Researcher: The target is a PilZ domain-containing protein from Erythrobacter, possibly just one domain of it, and the binder is a 67-residue minibinder.

Target sequence: MEQQRLETAERAAPRLPLSLPGTLLAVTGNQNCILVNLSRTGVLIALPEPLKVGAEGYLRCGPIDHFMVVTRQQTGMNALSFDIPVDDHFVFGIRQYQEGQAEREQEEMIEAVMAWTSGKGLR

Starting binder: MSDEEYLRIAEELRKEAEELVARRGSLASASRIYEAAKRGILNAKNRAIRKLFHEVYVLIYDNYLNQ

Co-folded model of the target and the binder:
């Protein structure tokens, strides 16, 4: 049981790739950021002035409005952890949020092509 | 200061912040609440209690500082 718990804790939760704009709200200042990936346990963000490990704040991006703690600091990036992991439904919802934007853009392109093609075929 | 006392302070500060926002109280009053929230964030040792102080900070930010 203890070994199984350790192995579960050591396995990283699956990470959903993202490219979404967001904001990190901290008492030291607020920063725009780009969300790079998301899992049930955390978010990797790119930002101008990464905060120190242990810093706290709120990450905001669409459905994400969560208290976060900095767990790693790298050049141009912070890894953030949720204080309480989110569930798979939430992660799936963020995937759908991001895919919805891409699908709308694709649908607009397809509609333009179909309009052009239909104009030629209406005779 | 004990965790119980910080928790009480955080809960009272939240009520004060909500009341101030509801009545559209002064920026000076908002500033005092914001500074009290910062002191809680800096001094409380329990993360769950610090989160409560962060919630007060965000409430004041959204209603007074985010233009």
């Amino acid at each position: 049981m203890e070994q199984q718990r350790l192995e579960t804790a050591e396995r990283a939760a699956p990470r959903l790739p993202l490219s979404l704009p967001g904001t990190l709200l901290a008492v030291t200042g607020n920063q725009n950021c780009i969300l790079v990936n998301l899992s049930r346990t955390g978010v990797l963000i790119a930002l101008p002035e990464p905060l120190k490990v242990g810093a706290e704040g709120y990450l905001r991006c669409g459905p994400i409005d969560h208290f976060m703690v900095v767990t790693r600091q790298q050049t141009g990036m912070n890894a953030l952890s949720f204080d309480i992991p989110v569930d798979d439904h939430f992660v799936f919802g963020i995937r759908q949020y991001q895919e919805g934007q891409a699908e709308r853009e694709q649908e607009e392109m397809i509609e333009a092509v179909m309009a052009w093609t239909s104009g030629k075929g209406l005779r | 200061m004990s965790d119980e006392e910080y928790l009480r302070i955080a809960e009272e500060l939240r009520k004060e912040a909500e009341e101030l926002v509801a009545r559209r109280g002064s920026l000076a009053s908002a500033s005092r609440i914001y500074e009290a929230a910062k002191r809680g964030i800096l001094n409380a040792k329990n993360r769950a209690i610090r989160k409560l102080f962060h919630e007060v900070y965000v409430l004041i930010y959204d209603n007074y500082l985010n233009q």

Where is the site?

Modeller: Mostly on the target's strands, at Leu25, Ala26, Asn30, Glu56, Gly57, Tyr58, Arg60, Phe67 and Val69, with Val27 and Asp83 in loops. The binder meets it mainly through helix 3. Every structure and outcome here is computed rather than measured.

Researcher: The first step gives the binder glutamine in place of Tyr34, glutamine in place of Arg47 and phenylalanine in place of Tyr57. Tyr34 has no steady contact. Arg47 rests on the target's Phe67 and Val69, while Tyr57 touches Val27 and hydrogen-bonds to Ala26's backbone. Stronger or weaker than the start?

Modeller: Predicted stronger, so this becomes the running best. Gln34 makes no contact, Gln47 keeps Phe67, and Phe57 lies against Ala26 and Val27. That nonpolar patch may suit a ring without a hydroxyl, though no substitution is isolated.

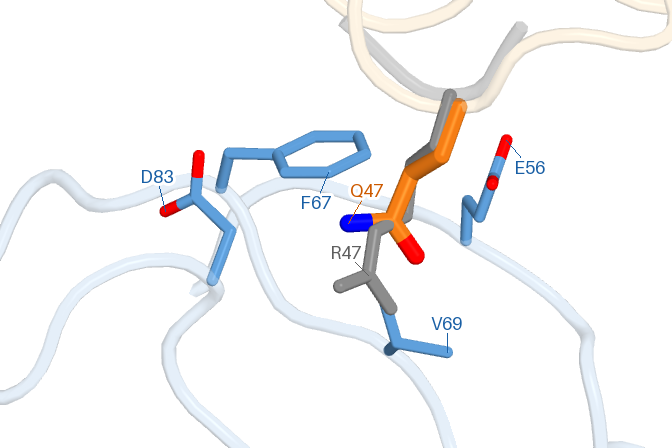
Glutamine in place of Arg47 near the target's Phe67 and Val69, with the old side chain gray, the new orange and target residues blue. Each close-up shows one of several predicted models, with close polar atoms joined by dashes; the discussion ignores those that don't recur across predictions.

Researcher: Next is methionine in place of Tyr6, off the interface in helix 1, and arginine in place of Glu55, which grazes the target's Tyr58. The effect?

Modeller: Negative, by prediction, so neither is kept. Met6 makes no contact and Arg55 still only grazes Tyr58, leaving the drop unexplained.

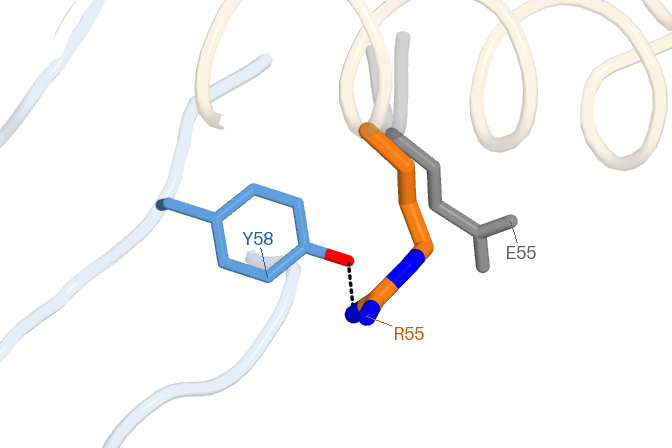
Arginine in place of Glu55, beside the target's Tyr58.

Researcher: Could arginine in place of Glu55 boost binding alongside phenylalanine in place of Leu65, which has no steady contact?

Modeller: No, the pair is predicted to reduce it and is dropped. Arg55 again brushes the target's Tyr58 and Phe65 stays clear, so the contacts offer no reason.

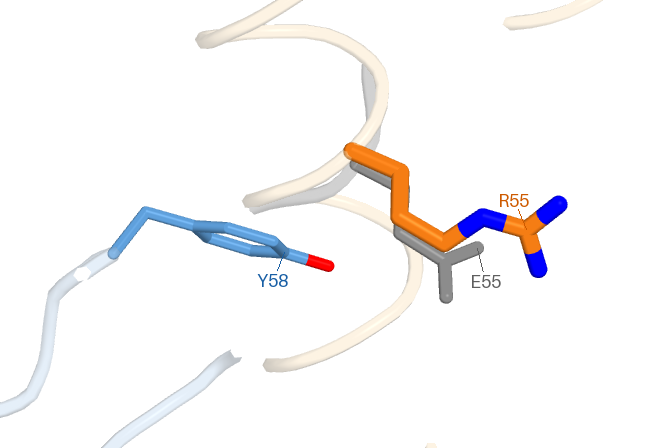
Arginine in place of Glu55, with the target's Tyr58.

Researcher: Now arginine in place of Glu55 comes with glutamate in place of Ala48, another residue without steady contact. How does that compare with the running best?

Modeller: Its predicted affinity falls short. Glu48 sits near the target's Asp83, where like charges may repel. The binder's Tyr61 also trades its hydrogen bond to Asn30 for simple packing, while Arg55 still hardly reaches Tyr58.

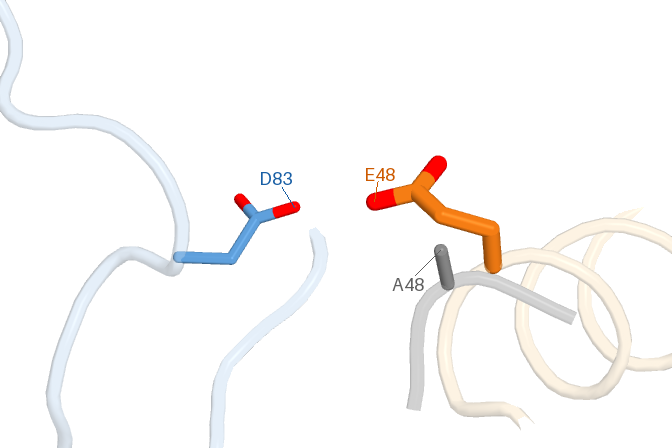
Glutamate in place of Ala48, near the target's Asp83.

Researcher: Take glutamine in place of Glu55, serine in place of Phe57 and arginine in place of Tyr61. Glu55 grazes the target's Tyr58, Phe57 covers Ala26 and Val27, and Tyr61 touches Leu25 and hydrogen-bonds to Asn30. Stronger or weaker?

Modeller: Predicted far weaker, with no reliable placement on the target. Losing both aromatic rings plausibly removes the cover for the nonpolar stretch from Leu25 to Val27.

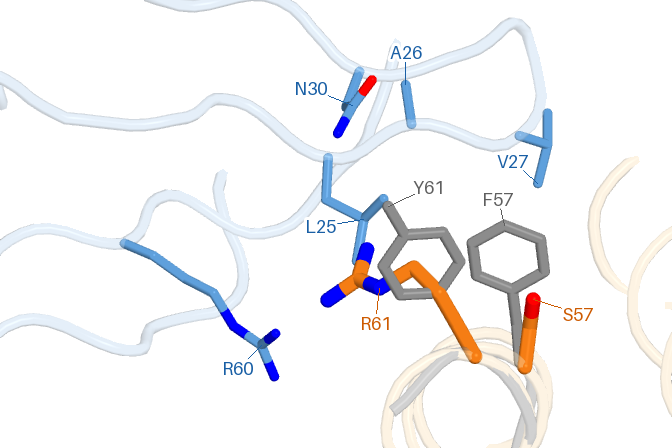
Arginine in place of Tyr61 and serine in place of Phe57, overlaid on the earlier pose near the target's Leu25, Val27 and Asn30.

Researcher: What is the effect of phenylalanine in place of Gln47, which touches the target's Phe67, with tyrosine in place of Phe57, on Ala26 and Val27?

Modeller: Negative in the prediction. Phe47 reaches Phe67, Val69 and Asp83, but Tyr57 keeps only Val27, and the binder's His54 leaves Tyr58. A greasy ring beside a carboxylate may be unwelcome, or the restored hydroxyl may be the cost.

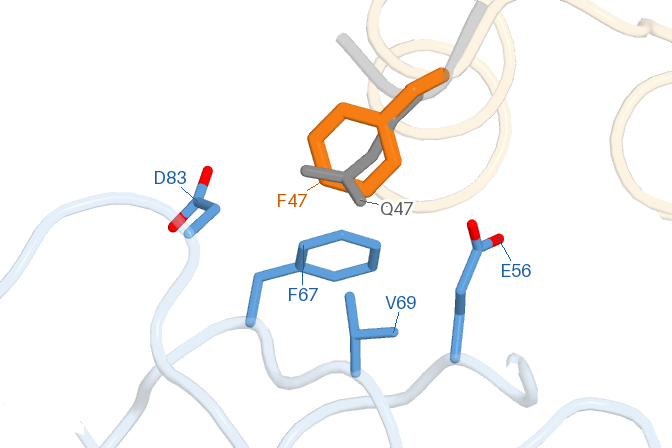
Phenylalanine in place of Gln47, near the target's Phe67, Val69 and Asp83.

Researcher: Could methionine in place of Tyr6 with glutamate in place of Leu42, in helix 2, boost binding? Neither old residue steadily touches the target.

Modeller: Yes, the prediction improves, making this the running best. Neither new residue makes contact, and the binder's Ile41 and His54 even lose their packing on Val27 and Tyr58 respectively. The interface doesn't explain the gain.

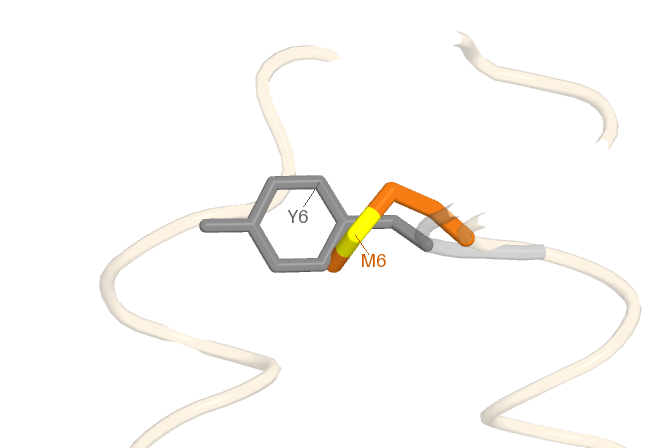
Methionine in place of Tyr6, with no target residue close enough to draw.

Researcher: Consider tyrosine in place of Gln47, leucine in place of Lys51 and isoleucine in place of Tyr61. Gln47 and Lys51 touch the target's Phe67, Lys51 salt-bridges Asp83, and Tyr61 engages Leu25 and Asn30. How does it compare?

Modeller: It falls far short in predicted affinity, and its position is uncertain. Leucine cannot form the salt bridge, nor isoleucine the hydrogen bond to Asn30, so both ends of the interface probably suffer.

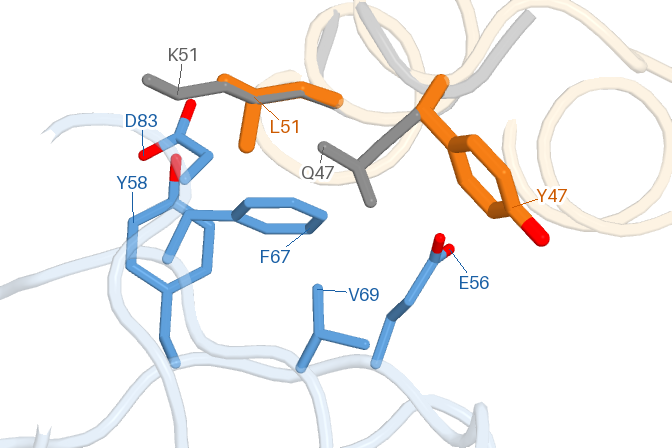
Tyrosine in place of Gln47 and leucine in place of Lys51, overlaid on the earlier pose near the target's Phe67 and Asp83.

Researcher: Next come glutamate in place of Arg50, leucine in place of Glu55 and leucine in place of Phe57. Arg50 salt-bridges the target's Glu56, Glu55 skims Tyr58, and Phe57 rests on Val27. Stronger or weaker?

Modeller: Far weaker by prediction, with no trustworthy docking arrangement. Reversing the charge facing Glu56 likely turns attraction into repulsion, though the leucines may contribute.

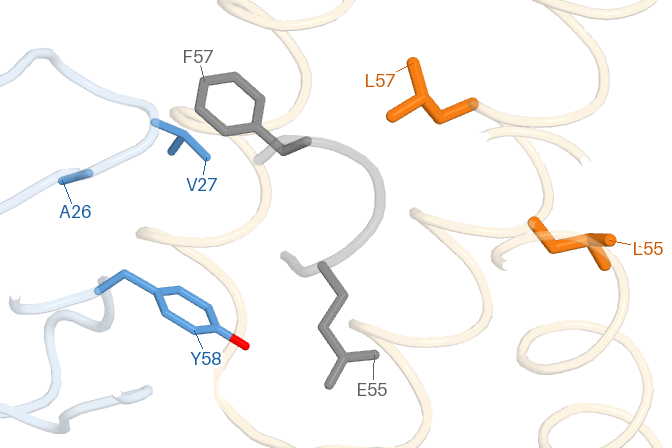
Leucine in place of both Phe57 and Glu55, overlaid on the earlier pose near the target's Val27 and Tyr58.

Researcher: What is the effect of phenylalanine in place of Lys38, methionine in place of Phe57 and glutamate in place of Asp62? The first two touch the target's Val27, and Asp62 salt-bridges Arg60.

Modeller: Strongly negative, as modelled. Yet Phe38 keeps Val27, Met57 spreads across Leu25, Ala26 and Val27, and Glu62 retains the bridge. The contacts don't account for the loss, although a flexible methionine may fit less well than a rigid ring.

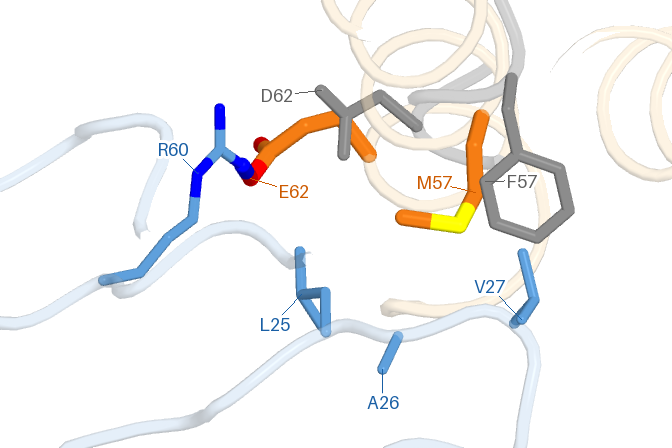
Methionine in place of Phe57 and glutamate in place of Asp62, near the target's Leu25, Val27 and Arg60.

Researcher: Could lysine in place of Arg39, serine in place of Ala44 and arginine in place of Glu55 boost binding? Only Glu55 touches the target, lightly, at Tyr58.

Modeller: Yes, a boost is predicted, and all three enter the running best. Lys39 and the loop's Ser44 stay clear, while Arg55 now lies against Tyr58. Arginine suits an aromatic face, but it appears in three earlier losing variants, so any benefit seems to depend on context.

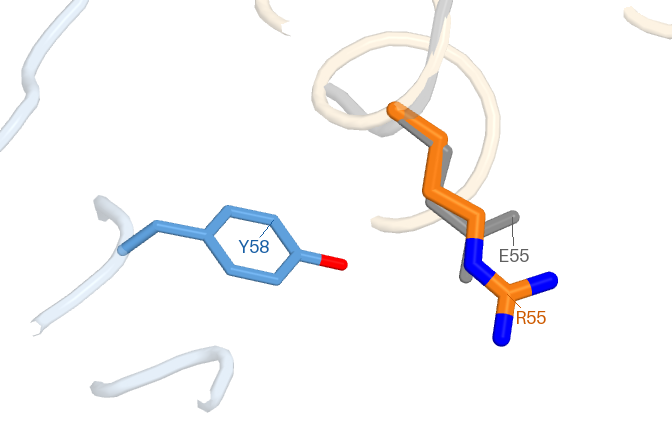
Arginine in place of Glu55, next to the target's Tyr58.

Researcher: How does lysine in place of Asn43 with phenylalanine in place of Leu65 compare? Neither old residue has a steady contact.

Modeller: It outperforms the running best in the prediction and replaces it. Neither new residue touches the target steadily, so any effect is presumably indirect. Phe65 also appears in an earlier loss and can't be credited alone.

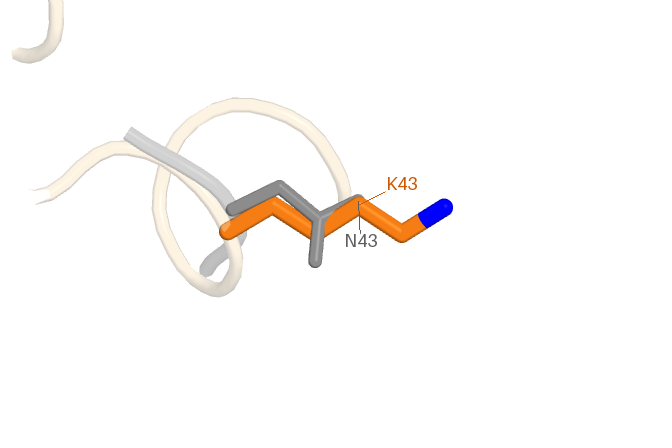
Lysine in place of Asn43, with no target residue near enough to show.

Researcher: Now take tyrosine in place of Lys38 and leucine in place of Phe57, both on the target's Val27, plus isoleucine in place of Asp62, which pairs with Arg60. Stronger or weaker?

Modeller: Predicted much weaker. The binder shifts, none of the new residues holds a contact, and the hydrogen bonds from His54 to the target's Glu56 and from Tyr61 to Asn30 disappear. Losing the ring and salt bridge together may unseat the helix.

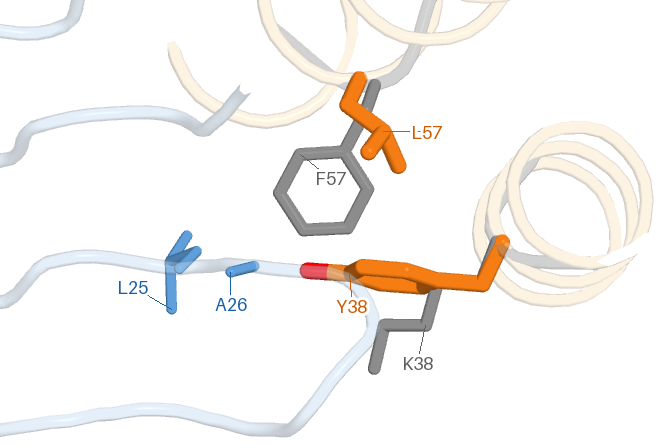
Tyrosine in place of Lys38 and leucine in place of Phe57 near the target's Leu25 and Ala26, with the old binder overlaid on the new pose.

Researcher: What is the effect of serine in place of Gln47 and glutamate in place of Lys51? Both old residues touch the target's Phe67, and Lys51 bridges to Asp83.

Modeller: Sharply negative in the prediction. Ser47 leaves Phe67 and only skims Asp83. Glu51 keeps Phe67 but puts a negative charge by Asp83, so repulsion is a likely cause.

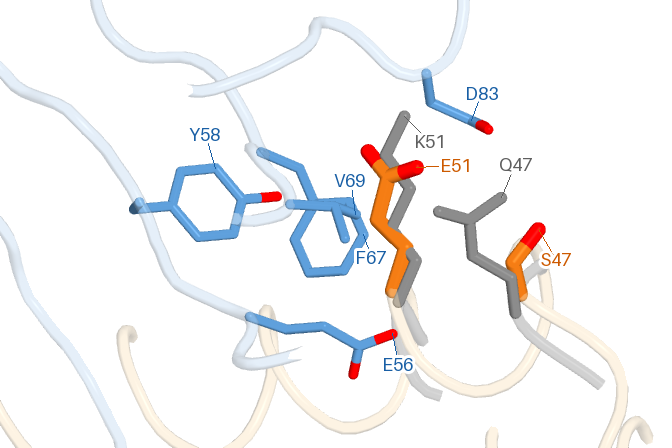
Glutamate in place of Lys51 and serine in place of Gln47, near the target's Phe67 and Asp83.

Researcher: Could histidine in place of Arg50, tyrosine in place of His54 and glutamate in place of Arg55 boost binding? Arg50 salt-bridges the target's Glu56, His54 hydrogen-bonds to it and touches Tyr58 and Phe67, and Arg55 lies on Tyr58.

Modeller: No, predicted binding drops greatly. Tyr54 spreads to Ala26, Val27 and Gly57 and makes backbone hydrogen bonds. But His50 offers Glu56 only a hydrogen bond and packing, and Glu55 hardly reaches Tyr58. Broader contact apparently can't replace the original pairings.

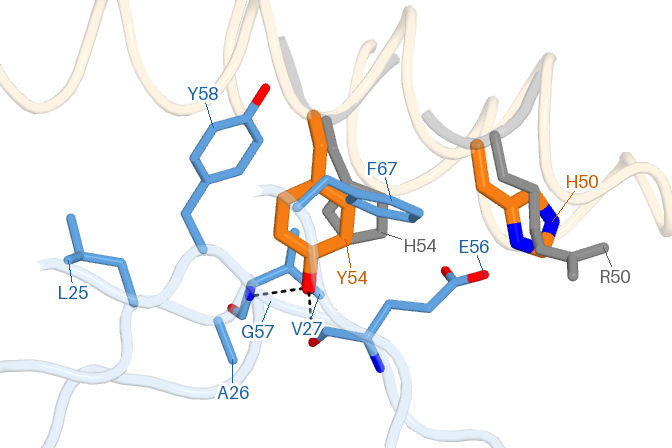
Tyrosine in place of His54 and histidine in place of Arg50, near the target's Val27, Glu56 and Tyr58.

Researcher: How does lysine in place of Arg50 with phenylalanine in place of His54, the same two partners of the target's Glu56, compare?

Modeller: Its predicted affinity falls far short. Lys50 preserves the salt bridge, but Phe54, while adding Ala26 and Gly57, cannot hydrogen-bond to Glu56, and the binder's Arg55 slips off Tyr58. This suggests the centre prefers histidine's small polar ring.

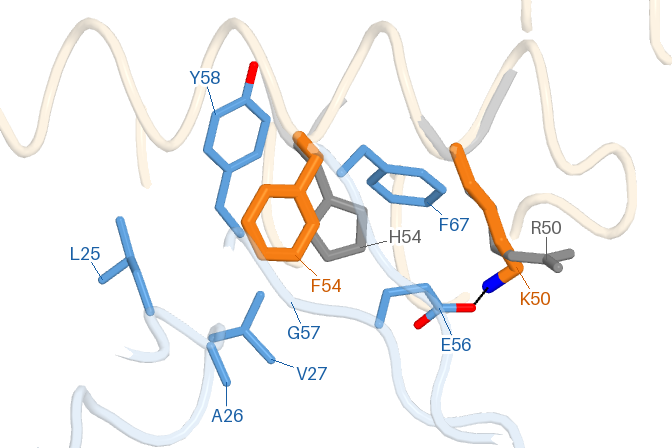
Phenylalanine in place of His54 and lysine in place of Arg50, near the target's Glu56, Tyr58 and Phe67.

Researcher: Take arginine in place of Gln47, on the target's Phe67, and isoleucine in place of Leu52, which has no steady contact. Stronger or weaker?

Modeller: Predicted far weaker, although Arg47 adds Val69 and Ile52 stays clear. The contacts give no explanation. Isoleucine's branching might disturb the helix, or glutamine may simply suit position 47 better.

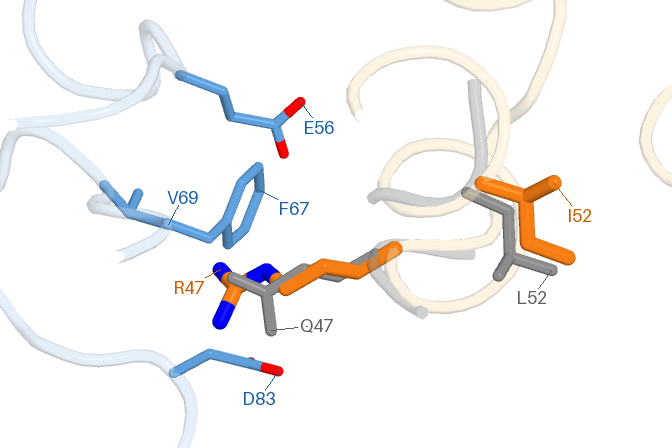
Arginine in place of Gln47 near the target's Phe67 and Val69, with isoleucine in place of Leu52.

Researcher: What is the effect of serine in place of Lys38, methionine in place of Arg55 and isoleucine in place of Val58? Lys38 touches the target's Val27, and the other two touch its Tyr58.

Modeller: Strongly negative, by prediction. Ile58 adds Leu25, but Ser38 and Met55 only brush their partners. Looser packing on Val27 and Tyr58 may outweigh that addition.

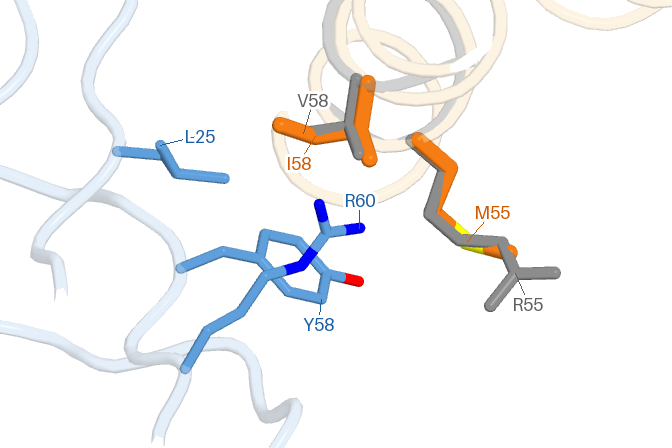
Isoleucine in place of Val58 and methionine in place of Arg55, near the target's Leu25 and Tyr58.

Researcher: Could histidine in place of Arg50, which bridges to the target's Glu56, and methionine in place of Phe57, on Val27, boost binding?

Modeller: No, a large reduction is predicted. Met57 keeps Val27, and the binder's Arg55 gains a salt bridge to the target's Asp65, but His50 trades the bridge to Glu56 for a hydrogen bond. The lost charge, the lost ring or both could be responsible.

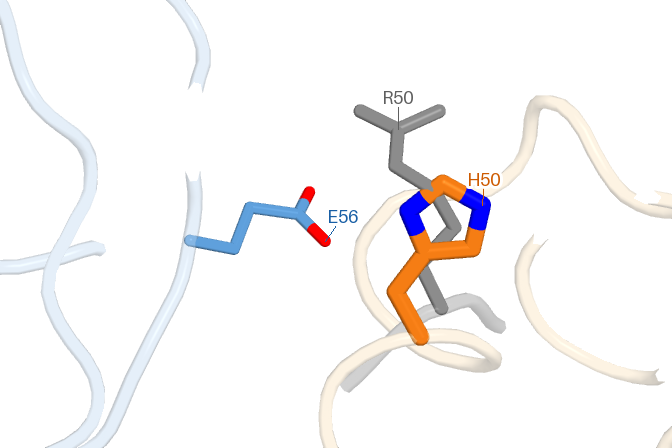
Histidine in place of Arg50, beside the target's Glu56.

Researcher: Which design is best overall?

Modeller: The one from the step adding Lys43 and Phe65. It also carries Met6, Gln34, Lys39, Glu42, Ser44, Gln47, Arg55 and Phe57. It is predicted to bind far better than the start, with a confidently modelled interface.

Final binder: MSDEEMLRIAEELRKEAEELVARRGSLASASRIQEAAKKGIEKSKNQAIRKLFHRVFVLIYDNYFNQ

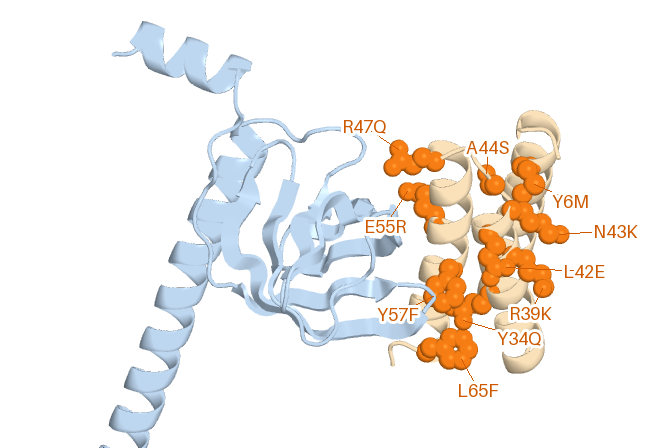
The whole final complex, with the target pale blue, the binder pale orange and side chains that differ from the start as orange spheres.

Researcher: What does this target want from a binder?

Modeller: The predictions favor a helix that matches its charges: the binder's Arg50 facing Glu56, Lys51 facing Asp83 and Asp62 facing Arg60. At the centre they favor His54, hydrogen-bonded to Glu56. For packing, they favor the binder's Phe57 and Lys38 on Val27, Tyr61 spanning Leu25 and Asn30, Gln47 on Phe67, and Val58 and, in this background, Arg55 on the target's Tyr58.

They disfavor acids near Glu56 or Asp83, larger rings at binder position 54, and nonaromatic residues at 57 or 61. Extra contacts alone are a poor guide, and since the substitutions come in groups, each preference remains an inference.